The target is a lysozyme inhibitor of the LprI family from Azotobacter chroococcum. Its site is mostly helical, combining greasy surfaces with positively charged side chains, and the binder is a 79-residue minibinder. All structures and binding outcomes here are computed and would need testing in the laboratory.

Target: MKKISYFLAVNFLVFSLPIHAGQQENNSCERVSSSQQIFECSNVEREKADQLLNNVYRELITRIVKQYKSDPGLKDAYTQKIKESQRLWIKLRDANCNLETFEIEAGTQAYETTFNKCVARSSIERATYLKKISPEI

Starting binder: VKNPREDFLIDLRLDLESQGLPYDNLKKIFPPDDYAEVMRLIDDAAAAAVERGATPEEIDRMADEVAAKIMEIAERVAQ

Folding the sequences together gives this model.
């Protein structure tokens, strides 16, 4: 089937496109201006970092299961140690982020924002560490 | 174990995440009736872990069993 691309690009559309003013309500978290937006975007940051870490954890378990398919005992021991490490890290993360928020009044958006950002940062660092365990060749 | 409920929920989350089912999105993933069944499974097991003062090994097995049941429901819903 041939394409018919004739000429419809007439240049008197040069002003073209009329007002495309703005978009209200873009949800870009790169430019927040209110404390409510800062708080909401901290939840988005945490959610994205949580998704990253969860994907990295799943990929790690998957590659260990694949790599040790012929040795079920070693597969089970390795995946159990990885799970134990992750369990302890979750508890340490929460303790550290409570430490970071120690001087911020609990129950405030400033507290929740700071805690969420701490969790997000820690989760990205943890994901980086987990990627180094038994990498694919 | 100091907080069997918390430890069970951590283990369950890790088991589900390792199988590609995000714990924080269970409500979005399941239709309402199936979500209610999923939450009943979770709440019943968490309560059982508290009631019997489950050891870490018991909590790990309980989380694995509940994760397996949730995955069966997810597979049924996907058909």
């Amino acid at each position: 089937m041939k394409k018919i691309s004739y000429f419809l690009a007439v240049n008197f559309l040069v002003f073209s496109l009329p007002i495309h003013a703005g978009q209200q309500e873009n949800n870009s978290c790169e430019r927040v201006s209110s404390s409510q937006q800062i708080f909401e975007c901290s939840n988005v940051e945490r959610e994205k970092a949580d998704q990253l870490l969860n994907n990295v954890y799943r990929e790690l378990i998957t590659r260990i299961v694949k790599q040790y398919k012929s040795d079920p005992g070693l597969k089970d021991a390795y995946t159990q140690k990885i799970k134990e490490s992750q369990r302890l890290w979750i508890k340490l993360r929460d303790a550290n982020c409570n430490l970071e928020t120690f001087e911020i009044e609990a129950g405030t958006q400033a507290y929740e924002t700071t805690f969420n950002k701490c969790v997000a940062r820690s989760s990205i660092e943890r994901a980086t560490y987990l990627k180094k365990i038994s990498p694919e060749i | 174990v100091k907080n069997p409920r918390e430890d069970f929920l951590i283990d369950l989350r890790l088991d589900l995440e390792s199988q590609g089912l995000p714990y924080d999105n269970l409500k979005k993933i399941f239709p309402p009736d199936d979500y209610a069944e999923v939450m009943r499974l979770i709440d019943d097991a968490a309560a059982a872990a508290v009631e019997r003062g489950a050891t870490p090994e018991e909590i790990d097995r309980m989380a694995d069993e509940v994760a397996a049941k949730i995955m069966e429901i997810a597979e049924r819903v996907a058909q």

At the start, the binder's first helix lays Ile10 and Leu14 against the target around Ile90, while its Asp7, Asp11 and Asp15 form salt bridges with the target's Lys91, Arg87 and Lys83, respectively. Each mutant is made from, and compared with, the best design so far.

Is binding enhanced by Asp11Ala + Asp60Glu?

Result: No, predicted binding is diminished. Alanine at 11 gives up packing on the target's Lys83 and a salt bridge to its Arg87. In a shifted pose, Glu60 leaves Lys83 to pair with Arg87 and hydrogen-bond to the target's Gln80. The new pairing apparently fails to compensate, though neither swap is isolated.

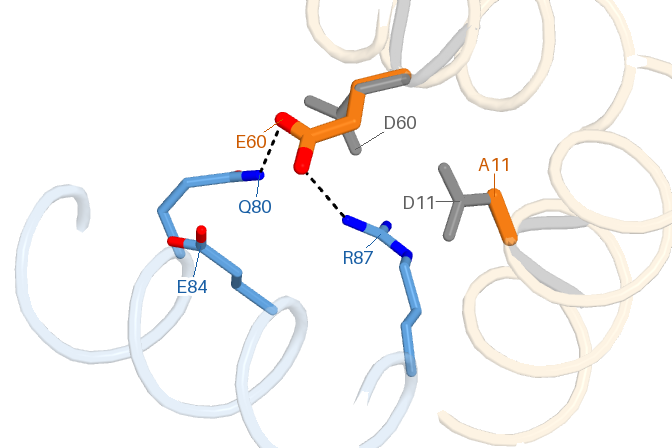
Asp11Ala + Asp60Glu near the target's Gln80, Glu84 and Arg87, with old side chains gray, new ones orange and target residues blue. The close-ups each come from a single predicted structure, whose polar contacts are dashed; the text counts only contacts that most of the models share.

Should Ile10Thr go into the affinity-maturation round?

Result: No, it is predicted to undermine binding. Ile10 rests on the target's Arg87, Ile90 and Lys91, and the mutant has no reliable pose. Smaller, polar threonine probably makes a poorer cover for Ile90 and the carbon stems of its charged neighbours.

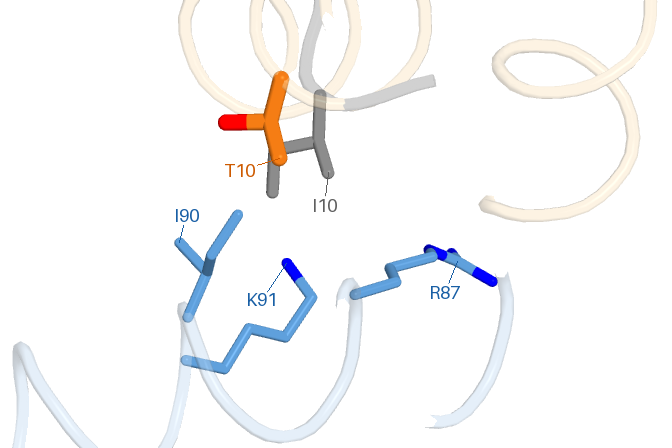
Ile10Thr beside the target's Arg87, Ile90 and Lys91.

Could Leu14Tyr + Asp15Leu cost the binder some of its grip?

Result: Yes, the predicted grip loosens sharply, and the binder cannot be placed with confidence. Leu14 nestles among the target's Tyr57, Lys83, Gln86, Arg87 and Ile90, where tyrosine may fit poorly. Leucine at 15 also cannot keep the salt bridge to Lys83, so either swap could be responsible.

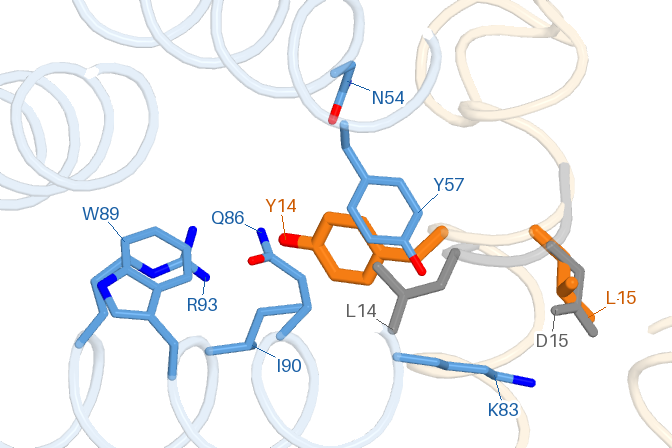
Leu14Tyr + Asp15Leu overlaid on the earlier pose, near the target's Tyr57, Lys83, Gln86 and Ile90.

Does Leu14Phe + Asp60Glu damage the interface?

Result: Yes, modelled binding suffers. Phe14 keeps the target's Tyr57, Gln86 and Ile90 but loses Lys83 and Arg87, and the binder's Ile10 slips off Arg87 and Ile90. Glu60 trades its Lys83 bridge for a hydrogen bond to the target's Gln80, close to the like-charged Glu84. Both disturbed packing and repulsion may contribute.

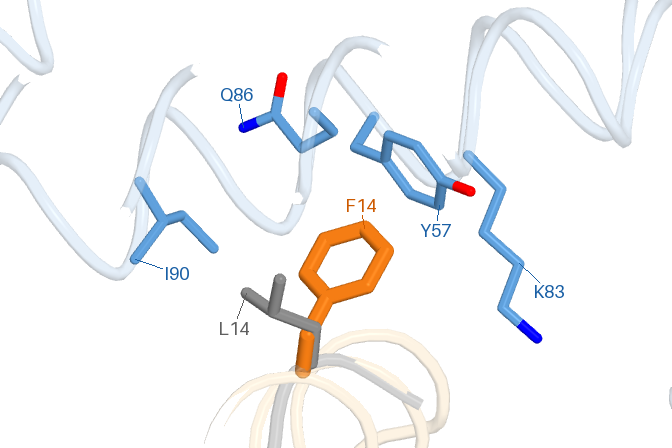
Leu14Phe among the target's Tyr57, Lys83, Gln86 and Ile90.

How does Leu14Met + Glu17Asp change affinity?

Result: It is predicted to lower it greatly, and no dependable pose emerges. Methionine is hydrophobic but lacks leucine's branched shape, while the shorter aspartate may miss the hydrogen bond Glu17 makes to the target's Asn54. The two effects cannot be separated.

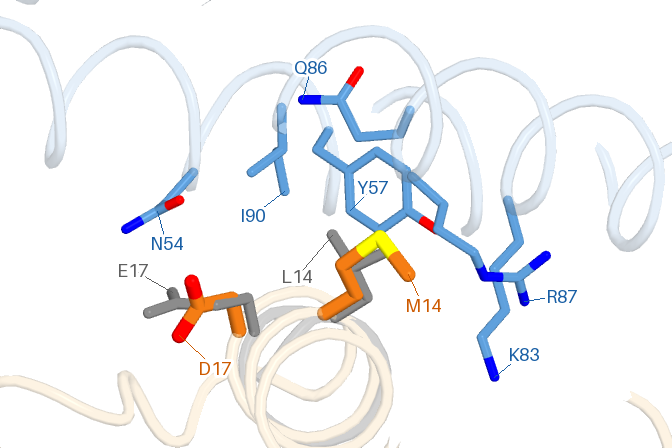
Leu14Met + Glu17Asp overlaid on the earlier pose, near the target's Asn54, Tyr57, Arg87 and Ile90.

Is Arg13Gly + Ser18Ala tolerated without loss of affinity?

Result: Yes, and predicted affinity even improves, so both swaps are carried forward. Position 13 has no lasting target contact before or after. Ala18 lets go of the target's Tyr57 but stays on Ile61, plausibly a good partner for a methyl group. As the pose shifts, the binder's Glu17 exchanges its Asn54 hydrogen bond for a salt bridge to the target's Arg58, and its Asp24 moves away from the target's like-charged Asp50.

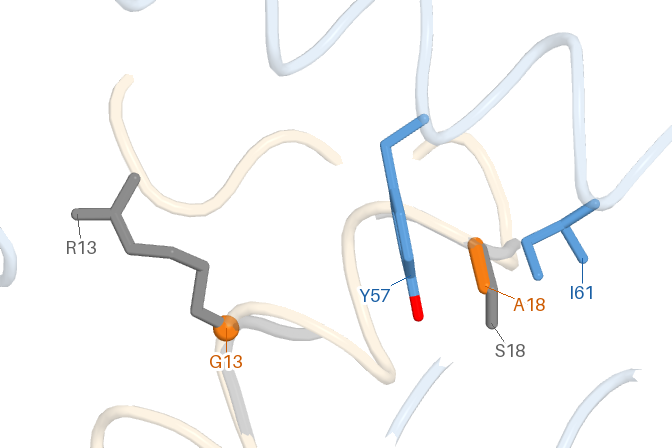
Arg13Gly + Ser18Ala, shown with the target's Tyr57 and Ile61.

Does Glu17Gln enhance binding?

Result: Yes, predicted binding is enhanced, and the swap stays. Neutral glutamine loses the bridge to the target's Arg58 but hydrogen-bonds to its Asn54 and still lies against Tyr57. The binder resettles, with Leu14 gaining the target's Ile90 and Asp60 pairing with its Arg87. Better seating may outweigh the lost charge pair.

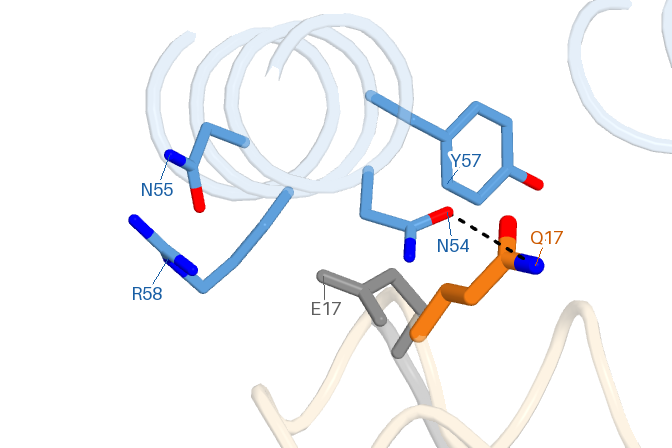
Glu17Gln beside the target's Asn54, Tyr57 and Arg58.

Should Glu6Pro + Leu14Asp + Asp60Glu go forward to affinity maturation?

Result: No, the set is predicted to undermine binding severely and leaves the pose uncertain. Aspartate puts a charge where leucine packs against the target's Tyr57 and Ile90, a likely penalty. Proline removes a negative charge near the target's Asp94 but may distort the helix, and Glu60 may disturb the bridges to its Lys83 and Arg87.

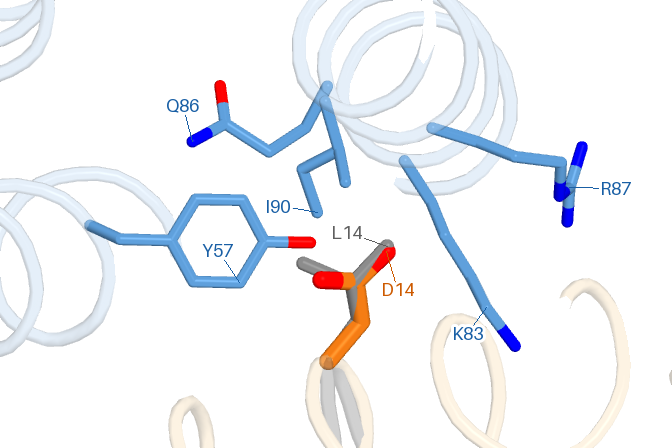
Leu14Asp overlaid on the earlier pose, among the target's Tyr57, Lys83, Gln86, Arg87 and Ile90.

Could Asp7Trp + Asp64Glu loosen the binder's grip?

Result: Yes, the modelled grip loosens greatly. Trp7 leans on the target's Arg87 instead of pairing with Lys91, and Glu64 only brushes its Gln80, abandoning a bridge to Lys83. The binder's Glu6 picks up Lys91, but Ile10 loses that residue and Leu14 loses the target's Ile90, suggesting an unseated helix.

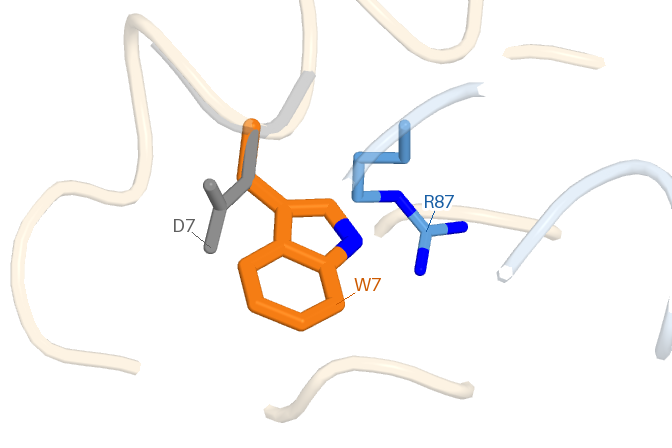
Asp7Trp next to the target's Arg87.

Does Gln17Ala + Tyr23Phe harm the interface?

Result: No, it is predicted to benefit binding, and both swaps are kept. Ala17 gives up the hydrogen bond to the target's Asn54 and merely grazes Asn54, Tyr57 and Arg58. Neither residue at 23 holds a steady contact. The pose shifts, but the contacts do not explain the gain.

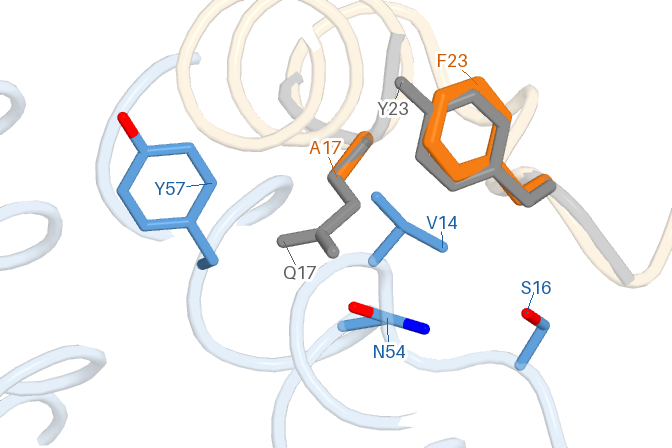
Gln17Ala + Tyr23Phe with the target's Val14, Ser16, Asn54 and Tyr57.

What does Arg5Trp + Ile10Trp do to affinity?

Result: Computed affinity falls steeply, with no trustworthy pose. Arg5 only skims the target's Tyr6, whereas Ile10 sits against its Arg87, Ile90 and Lys91. A poor fit for the large ring at 10 is therefore the likelier cause, although the swaps come together.

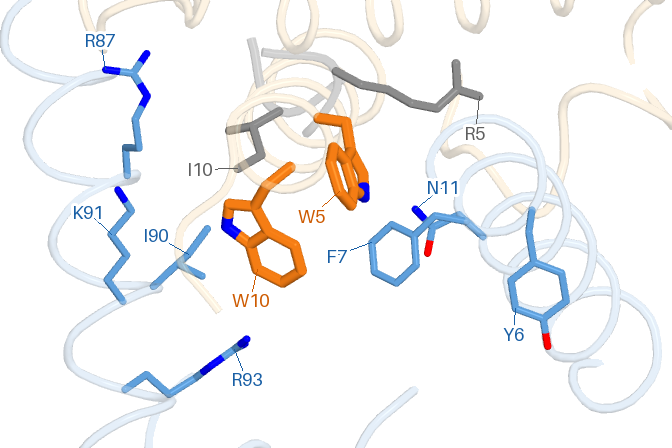
Arg5Trp + Ile10Trp with the target's Tyr6, Arg87, Ile90 and Lys91.

Is Glu6Phe + Leu9His tolerated without loss of affinity?

Result: Yes, predicted affinity is about unchanged, and the swaps are not adopted. Phe6 removes a like charge near the target's Asp94 and rests on its Tyr6, while position 9 has no steady partner either way. These favorable-looking changes bring no clear net gain.

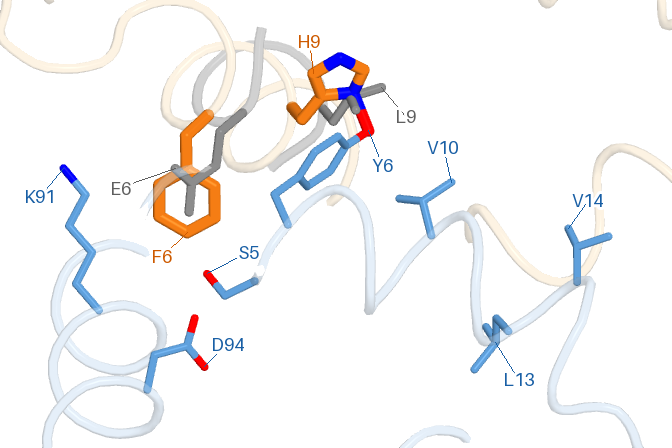
Glu6Phe + Leu9His with the target's Tyr6, Val14, Lys91 and Asp94.

Is binding enhanced by Leu14Pro?

Result: No, predicted binding is greatly diminished, and no convincing pose is found. Proline lacks leucine's reach toward the target's Tyr57 and Ile90, and it cannot donate a backbone hydrogen bond. It probably spoils both the packing and the helix.

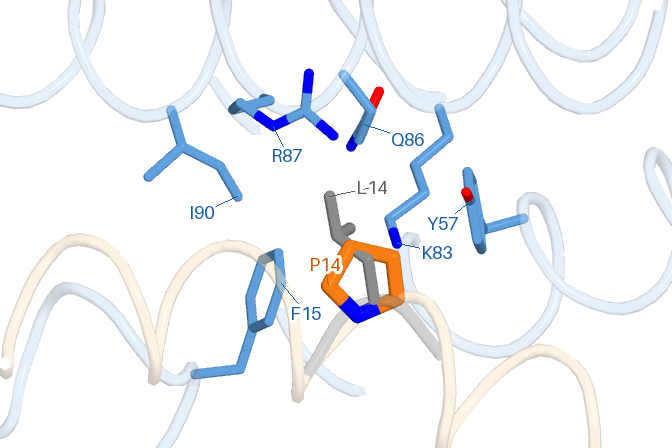
Leu14Pro overlaid on the earlier pose, among the target's Tyr57, Lys83, Gln86, Arg87 and Ile90.

Should Ala18His go into the maturation round?

Result: No, it is predicted to undermine binding badly. His18 still touches the target's Ile61, and the binder's Ala17 settles onto its Asn54 as the pose shifts, so the contacts show no obvious loss. The polar ring may be too large for a spot that accommodates serine and alanine.

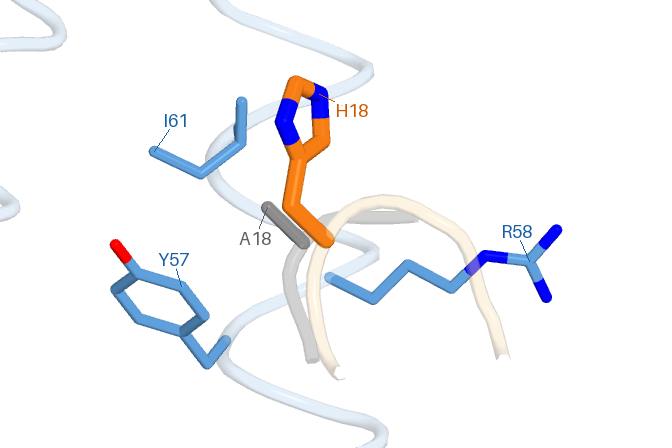
Ala18His beside the target's Tyr57, Arg58 and Ile61.

Could Asp24Gly + Asp64Gln + Met71Val cost the binder some grip?

Result: No, the predicted grip tightens, and all three are retained. Asp24 lies against the target's Ser16, whereas Gly24 lightly touches its Val14 and Ser16. Positions 64 and 71 have no steady contacts before or after. The pose shifts and the binder's Glu6 gains the target's Phe12, which may help, but no single swap can be credited.

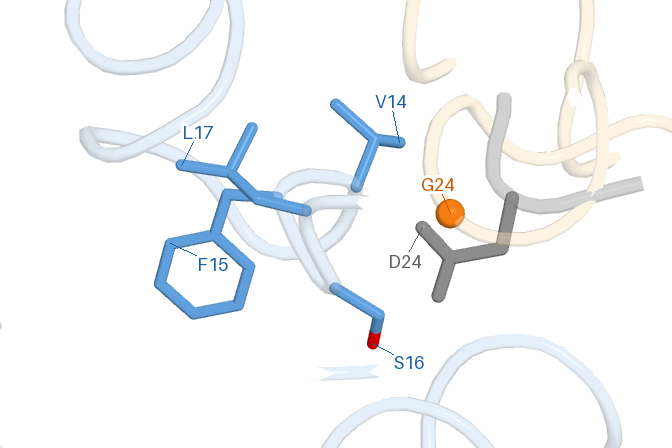
Asp24Gly near the target's Val14, Phe15, Ser16 and Leu17.

Does Glu6Asp + Ala17Phe + Lys28Glu damage the interface?

Result: Yes, modelled binding suffers heavily. Asp6 loses the target's Phe12, Glu28 loses a faint touch on its Glu47, and Phe17 presses on its Asn54. The binder's Ile10, Leu14 and Pro22 part from the target's Lys91, Ile90 and Asn54, respectively. The ring may lever the helix away, though it is not tested alone.

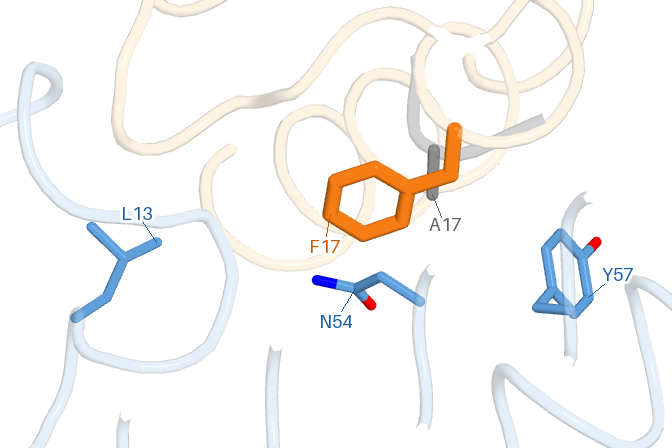
Ala17Phe near the target's Leu13, Asn54 and Tyr57.

The best design overall carries Arg13Gly + Glu17Ala + Ser18Ala + Tyr23Phe + Asp24Gly + Asp64Gln + Met71Val. It has a confidently modelled interface and is predicted to bind far better than the start.

Final binder: VKNPREDFLIDLGLDLAAQGLPFGNLKKIFPPDDYAEVMRLIDDAAAAAVERGATPEEIDRMAQEVAAKIVEIAERVAQ

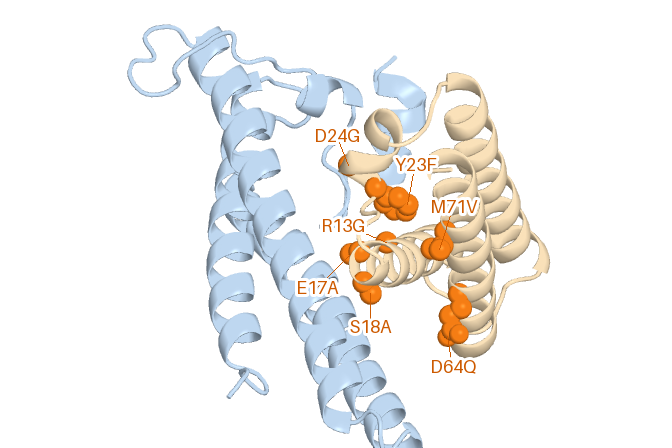
The final complex, with the target pale blue, the binder pale orange and side chains that differ from the start as orange spheres.

The predictions favor branched hydrophobic side chains at the binder's Ile10 and Leu14, covering the target's Ile90, Tyr57 and neighbouring side-chain stems. Every mutant altering either fares worse, though only Ile10Thr and Leu14Pro are tested alone. Around this core, they favor keeping aspartates: the binder's Asp7 for the target's Lys91, Asp11 for Arg87, and Asp15 and Asp60 for Lys83.

At the edges, the binder's Glu6 and Leu9 meet the target's Phe12, Pro22 meets Asn54, and Phe23 meets Val14. The predictions favor a neutral, modest side chain at binder position 17 and a small one at 18, facing the target's Ile61. They argue against bulky rings at 7, 10, 14, 17 and 18, and against charge or proline at 14.